The binder, an antibody Fv, covered a surface of the Bacillaceae sporulation protein Cse60 formed by a helix, the loop after it and the neighbouring strands. Nonpolar side chains lay there among charged ones.

Target sequence: MYEAKGFQSTDFAELIRIVNDFLGALEEGKLIDVKYNAVPLTVSMHTEYGVNPDTKYTAMIIIKK

Starting design: VH: EVQLVESGAEVKKPGSSVKVSCKASGYTFDDATIHWVRQAPGQGLEWMGGIFVFVDRTYYAQKFQGRVTITADESTSTAYMELSSLRSEDTAVYYCARHDINSSGPLDVWGQGTTVTVSS VL: QSALTQPASVSGSLGQSVTISCTGTSSNFGADHYISWYQQHPGKAPNLMIYETKRQSGVSNRFSGSKSGNTASLTISGLQAEDEADYYCSSHKGAINVVFGGGTKLTVL

Structure prediction before any mutation:
Amino acid sequence: MYEAKGFQSTDFAELIRIVNDFLGALEEGKLIDVKYNAVPLTVSMHTEYGVNPDTKYTAMIIIKK
Amino acid sequence: EVQLVESGAEVKKPGSSVKVSCKASGYTFDDATIHWVRQAPGQGLEWMGGIFVFVDRTYYAQKFQGRVTITADESTSTAYMELSSLRSEDTAVYYCARHDINSSGPLDVWGQGTTVTVSS
Amino acid sequence: QSALTQPASVSGSLGQSVTISCTGTSSNFGADHYISWYQQHPGKAPNLMIYETKRQSGVSNRFSGSKSGNTASLTISGLQAEDEADYYCSSHKGAINVVFGGGTKLTVL
């Protein structure tokens, strides 16, 4: 039985930490594939908290249940 | 609002077992791991183990392997930690804590702690 | 045994800066490990302050974290009385390798 779990972040380093935490919990042999994509965001603007991100990073992890 | 609410304080005799509950609310229960961390009086934090609900896997610190059982009930959004063969040195506050698998913070929400006292 | 090493106590005067160190080994502090800092006031649960270099929501920018080699540092600038607490570092790799430092008591003079 296969299942997909998706993750996303506008911070690439954060996405990697999220993915590593998930992969570290999997039993050996349960990981089938990881699909990575970066999606441009068309609008950025400055706020009092800094510049809005201009890219969304995504990972889809395919696992055997 | 994300909350973890633990069961009430317990007084136990040596050799018995204790089971502490941790009721989660404010998020999708299987989008997190639940960890158990204890703290003896005047001492530091000690990780005991945890459960990754989404992949249905438990993991234990080597020190507690064989004495601790961690489980979860998705229908009630509740995690449990059972510690057996209690000794006086198991007197501690037992915390549950959440790691949201969709974010980078490791233990971002903590329960209020459950005091377990082991005395004869 | 592979606990992270922190000083037992540090102190600083109001308005000054202090740095709390946390030292591990390659087995619990390598490039594939993620470091966090928790603050704990007496009688309360720990509160996550910093994960890697990212401050958590509601945490003052007086708190900052850094890591170099097998040593992480928590720096608190502009010390205030409410900063007096116990501070713990923690490392993890994946969901299953979590360890804590021994804790550091910060006294504000």

All structures and outcomes here were predicted rather than measured, and real binding may differ. Numbering runs sequentially along each chain, and binder residues are marked heavy or light.

At the start, heavy CDR-H2 lay over target Phe22 and the end of the helix, CDR-H3 reached both strand and helix, and the light chain sat around target Arg17. Each design was made from the best so far, called the template, and compared with it.

Changing heavy Arg57 to Pro in CDR-H2 weakened predicted binding. The arginine had hydrogen bonded to the backbone of target Ala25 and Leu26 and rested against Glu27. Proline cannot donate such bonds, a plausible cause, though the variant could not be placed reliably.

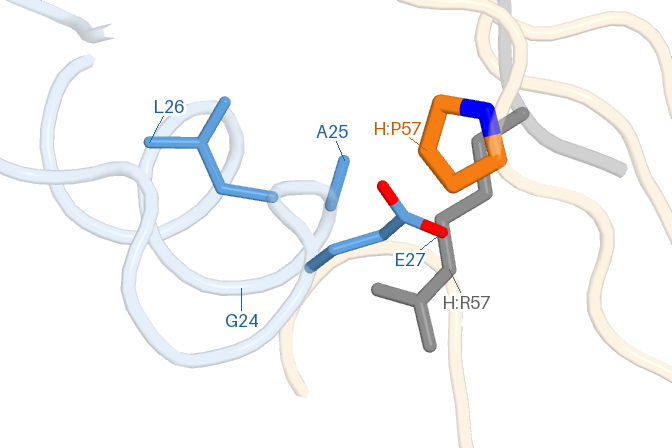
Heavy Arg57 to Pro near target Ala25, Leu26 and Glu27, with the old side chain gray, the new one orange and target residues blue. Here and below, any dashes link polar atoms that lie close in one sampled model; the description keeps to bonds found in a majority of the models.

Heavy Asp31 to Glu, together with light Gly94 to His, left the ranking about the same, and neither was kept. The longer acid in CDR-H1 preserved the salt bridge to target Lys5. The histidine in CDR-L3 met target Gly24 and light Glu52 reached target Arg17, while heavy Ser104 lost its hydrogen bond to target Glu14.

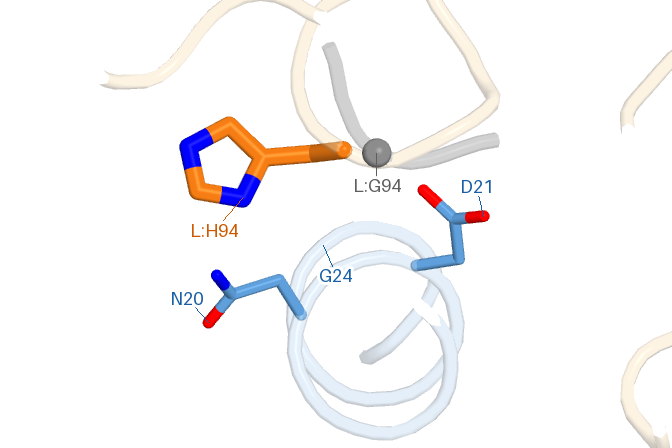
Light Gly94 to His beside target Asn20, Asp21 and Gly24.

A design combining heavy Phe52 to Glu and heavy Ser104 to Gly ranked far lower. The phenylalanine had covered target Phe22 and Ala25, and the serine had bonded to target Glu14. No dependable structure emerged. A charge on a nonpolar patch and a missing hydroxyl could each have contributed.

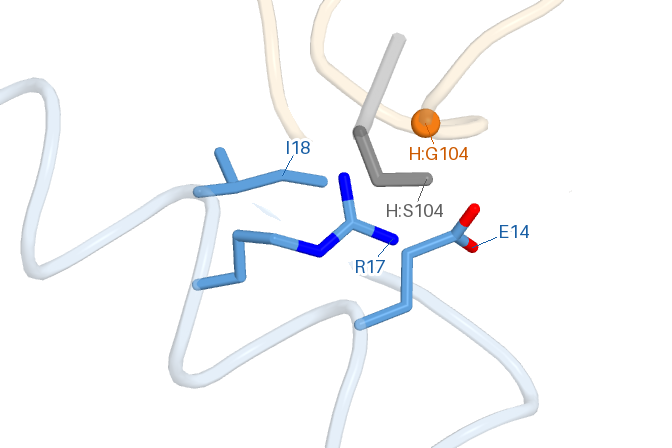
Heavy Ser104 to Gly with target Glu14, Arg17 and Ile18.

With heavy Ser103 to Thr in CDR-H3, the modelled interaction got stronger, and this design became the template. Both side chains only grazed target Ile18, and hydrogen bonds from light Tyr34 to target Asn20 and light His92 to target Asp21 disappeared. The contacts did not explain the gain.

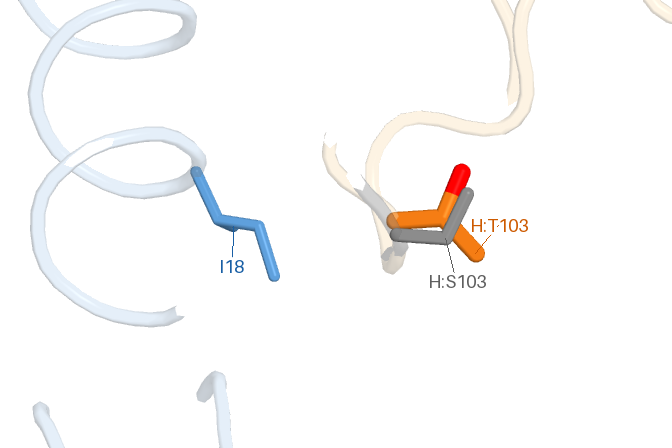
Heavy Ser103 to Thr next to target Ile18.

Heavy Phe54 to Asn was expected to reduce affinity greatly. This CDR-H2 residue had lain against target Glu3, Lys5, Phe22 and Ile63, with a backbone hydrogen bond to target Lys65. The variant's placement was uncertain, but a small polar amide probably could not replace the broad ring.

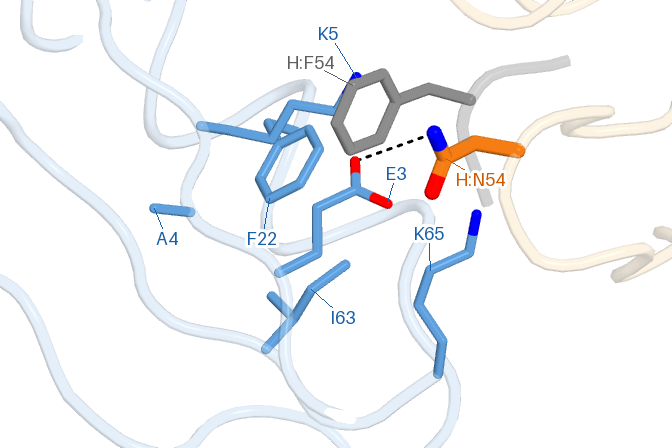
Heavy Phe54 to Asn among target Glu3, Lys5, Phe22, Ile63 and Lys65.

Changing heavy Arg57 to Leu made predicted binding far weaker. No trustworthy arrangement of the complex was found, but leucine's side chain has no donor for the backbone of target Ala25 and Leu26.

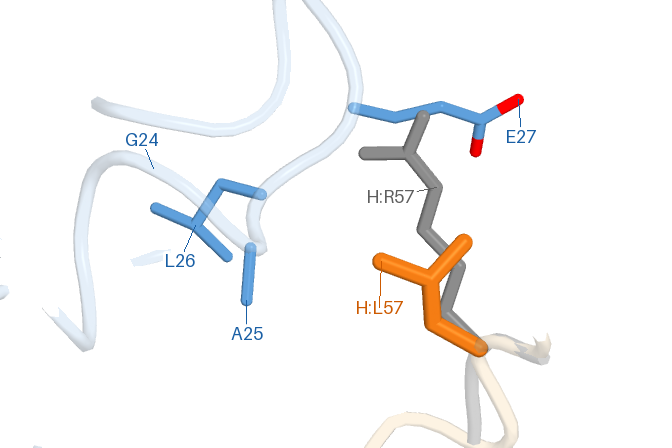
Heavy Arg57 to Leu, laid onto the template's pose, near target Ala25, Leu26 and Glu27.

Heavy Ser104 to Arg ranked far below the template. The serine in CDR-H3 had bonded to target Glu14 and leaned on Arg17, whereas the arginine held no lasting contact. Its bulk, or its charge near target Arg17, may have outweighed new contacts from heavy His99 and Ile101 to the helix.

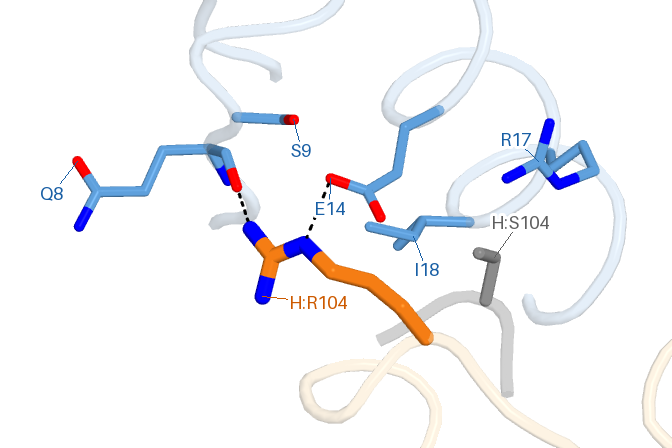
Heavy Ser104 to Arg with target Glu14, Arg17 and Ile18.

After light Gly94 to Asn, the modelled interaction got weaker. Glycine had only brushed target Asp21, and asparagine settled against target Gly24. Histidine had reached the same residue in a paired design with no net effect, so that contact alone did not account for the loss.

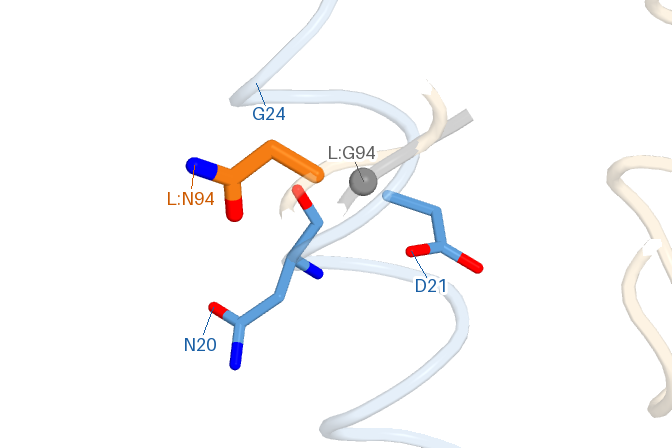
Light Gly94 to Asn beside target Asn20, Asp21 and Gly24.

Pairing heavy Phe54 to Val with heavy Asn102 to Gly made predicted binding much weaker. Valine kept target Lys5 and Phe22 but gave up Glu3, Ile63 and the bond to Lys65. Heavy Arg57 also lost its bond to target Leu26, while the glycine, like the asparagine, hardly met the target. Losing the ring was a likely cause, though the changes were not separated.

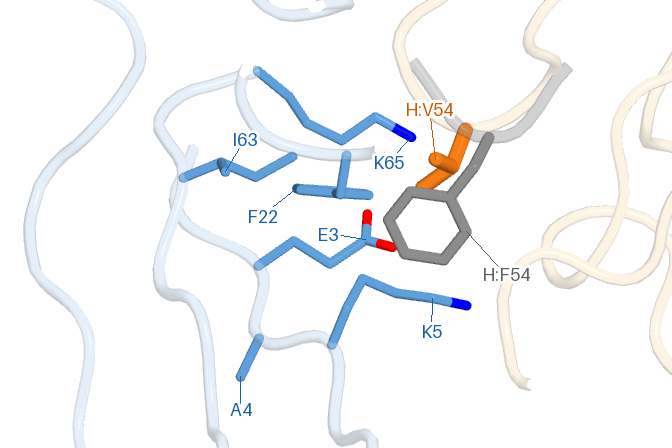
Heavy Phe54 to Val among target Glu3, Lys5, Phe22, Ile63 and Lys65.

Heavy Asn102 to Val was expected to reduce affinity. The asparagine in CDR-H3 had skimmed target Lys5, Gly6, Phe7 and Ile18. Valine pressed against target Phe7, while heavy Ile101 moved from that ring to target Phe22, suggesting that the loop had shifted.

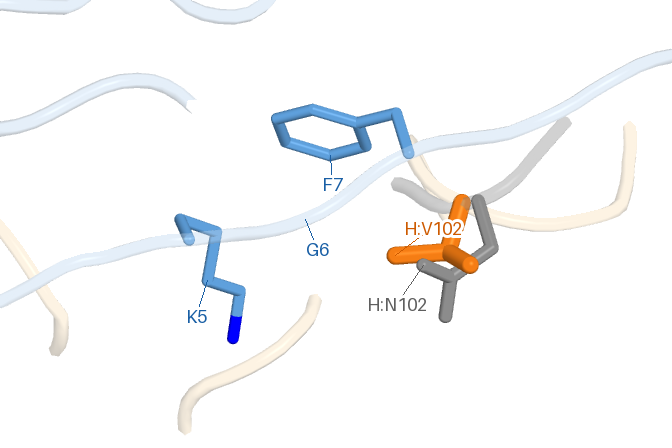
Heavy Asn102 to Val along target Lys5, Gly6 and Phe7.

Heavy Asn102 to Thr ranked far lower than the template. Threonine also lay on target Phe7, but heavy Ile101 kept its hold there, so displacing it could not explain both results. Valine and threonine both branch close to the backbone, which may have suited this loop poorly.

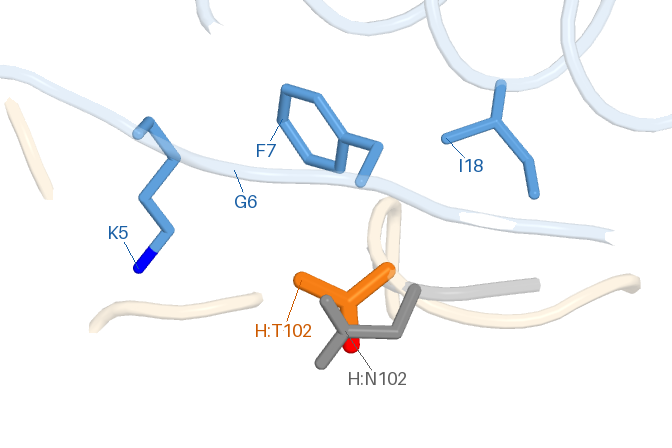
Heavy Asn102 to Thr with target Lys5, Gly6, Phe7 and Ile18.

With heavy Phe52 to Leu, the modelled interaction became much weaker. Leucine still touched target Phe22 and Ala25, so the partners were unchanged. A flat aromatic ring presumably fitted them better than a smaller, branched side chain.

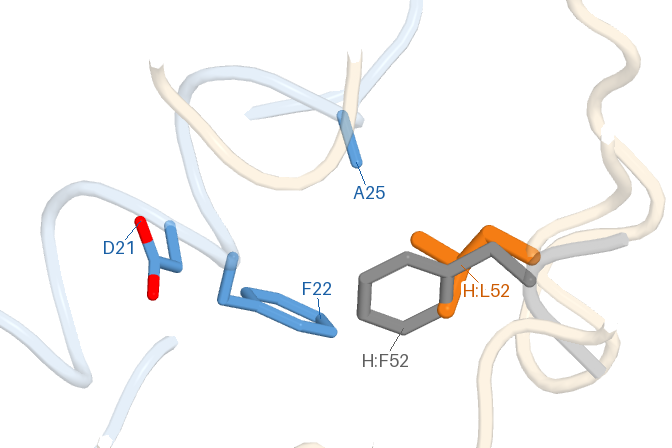
Heavy Phe52 to Leu near target Asp21, Phe22 and Ala25.

The combination of heavy Arg57 to Gln and light Tyr34 to Trp ranked lower. Glutamine bonded to the backbone of target Ala25 and Glu27 instead of Ala25 and Leu26. Tryptophan in CDR-L1 lay against target Arg17 as tyrosine had, and light Tyr51 gained a hydrogen bond to that arginine. Neither change could be blamed alone.

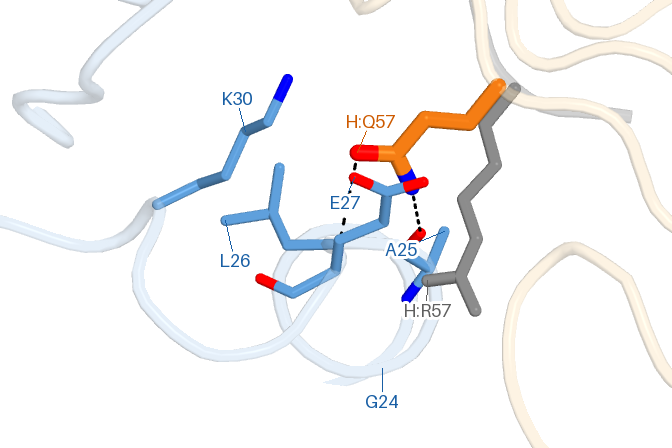
Heavy Arg57 to Gln near target Ala25, Leu26 and Glu27.

Heavy Ile101 to Trp gave weaker predicted binding. Isoleucine had rested on target Lys5 and Phe7. Tryptophan kept Phe7, left Lys5 and spread over Asp21, Phe22 and Ala25 of the target helix. The wider reach may have crowded a patch already occupied by CDR-H2.

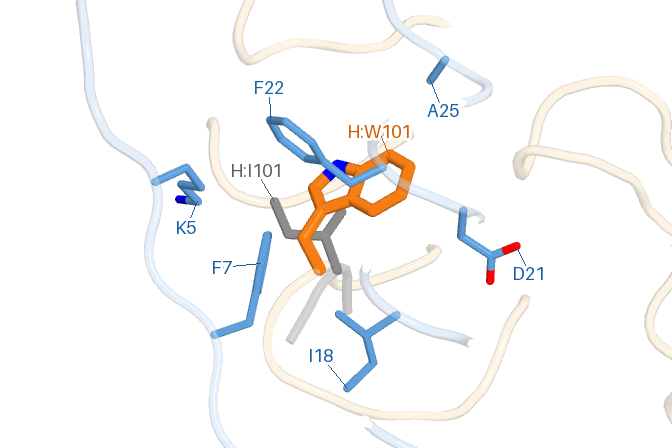
Heavy Ile101 to Trp among target Lys5, Phe7, Asp21, Phe22 and Ala25.

Heavy Val55 to Leu with light His92 to Ser was expected to enhance affinity, and both entered the template. Leucine in CDR-H2 retained target Phe22 and Leu26 and added Ala25. Neither residue at light position 92 made a steady target contact, and light Tyr51 drew away from target Arg17. Fuller nonpolar packing was a reasonable explanation, but the leucine was not tested alone.

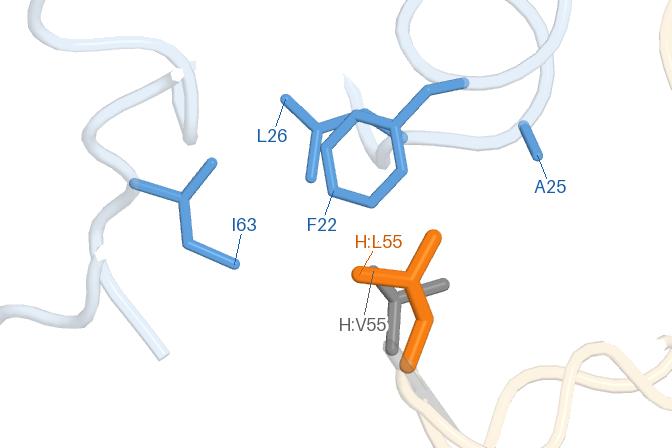
Heavy Val55 to Leu with target Phe22, Ala25, Leu26 and Ile63.

When heavy Asp31 to Arg accompanied heavy Ser104 to Gly, predicted binding was far weaker. The aspartate had paired with target Lys5, and the serine had sat against target Glu14 and Arg17. The complex could not be modelled with confidence. Repulsion from the lysine, loss of the serine or both may have been responsible.

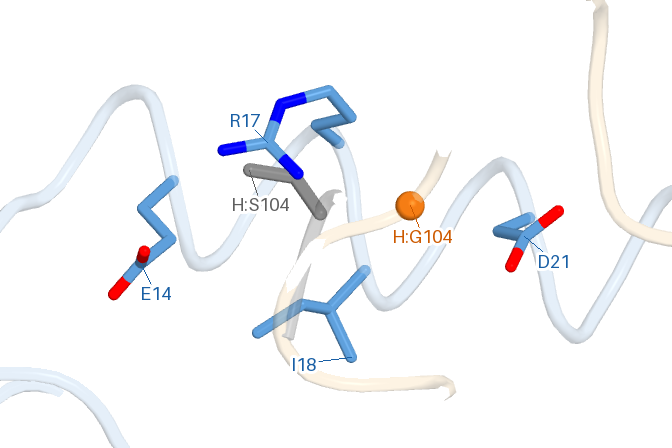
Heavy Ser104 to Gly near target Glu14, Arg17, Ile18 and Asp21.

Light Tyr34 to Arg strengthened the modelled interaction and was carried forward. Tyrosine had leaned on target Arg17, whereas arginine formed a salt bridge with target Asp21, a helical turn away. Heavy Ser104 also gained hydrogen bonds to target Glu14 and Arg17. These gains apparently outweighed having two arginines close together.

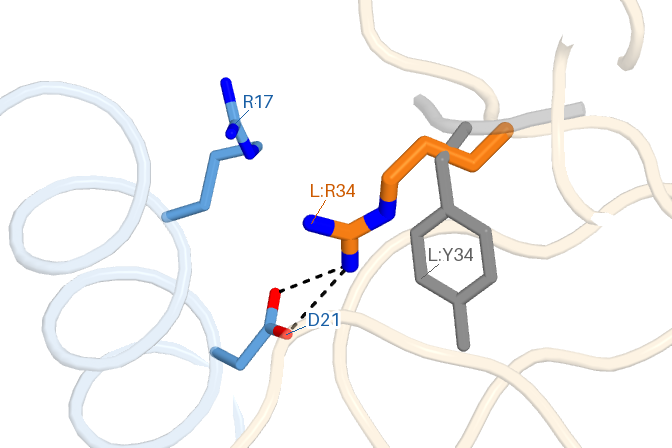
Light Tyr34 to Arg beside target Arg17 and Asp21.

On this template, heavy Arg57 to Leu ranked far lower. Leucine still touched target Glu27, but the bonds to the backbone of target Ala25 and Leu26 were gone, and heavy Ser104 lost its bonds to target Glu14. This supported the view that packing alone was insufficient here.

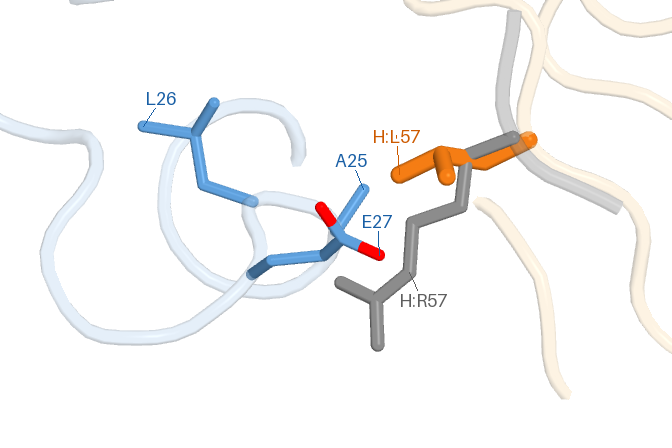
Heavy Arg57 to Leu with target Ala25, Leu26 and Glu27.

The best design overall carried heavy Val55 to Leu, heavy Ser103 to Thr, light Tyr34 to Arg and light His92 to Ser. It ranked far higher than the start, and its interface was predicted with confidence.

Final design: VH: EVQLVESGAEVKKPGSSVKVSCKASGYTFDDATIHWVRQAPGQGLEWMGGIFVFLDRTYYAQKFQGRVTITADESTSTAYMELSSLRSEDTAVYYCARHDINTSGPLDVWGQGTTVTVSS VL: QSALTQPASVSGSLGQSVTISCTGTSSNFGADHRISWYQQHPGKAPNLMIYETKRQSGVSNRFSGSKSGNTASLTISGLQAEDEADYYCSSSKGAINVVFGGGTKLTVL

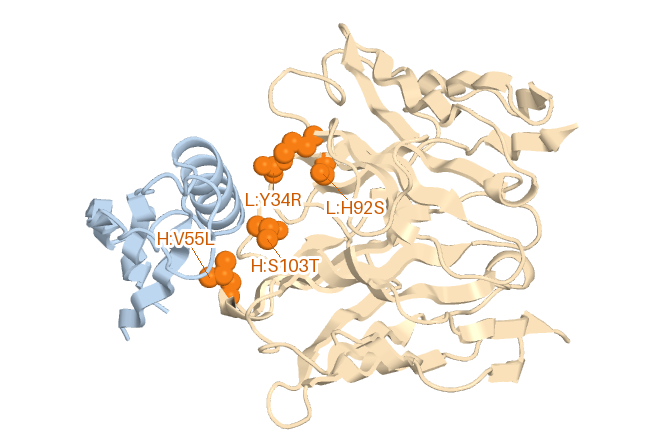
The whole final complex, with the target pale blue, the binder pale orange and side chains that differ from the start as orange spheres.

The predictions favored a nonpolar CDR-H2 cluster around target Phe22, with aromatic rings at heavy positions 52 and 54 and, on the evidence of a paired change, leucine at heavy 55. Beside it, they preferred heavy Arg57 donating hydrogen bonds to the backbone at the end of the target helix, where heavy Tyr59 also bonded. The polar surface was best matched by an acid at heavy 31 for target Lys5, arginine at light 34 for target Asp21, and a small serine at heavy 104 for target Glu14 and Arg17. Elsewhere in CDR-H3, they favored heavy Ile101 against target Phe7, followed by heavy Asn102 and Thr103, which mattered despite their faint contacts.

They disfavored shrinking either ring, removing the donors at heavy 57, adding bulk at heavy 101 or 104, placing valine or threonine at heavy 102, and putting asparagine at light 94. Several lower-ranked designs gained contacts, so touching more of this target was not in itself a sign of stronger predicted binding.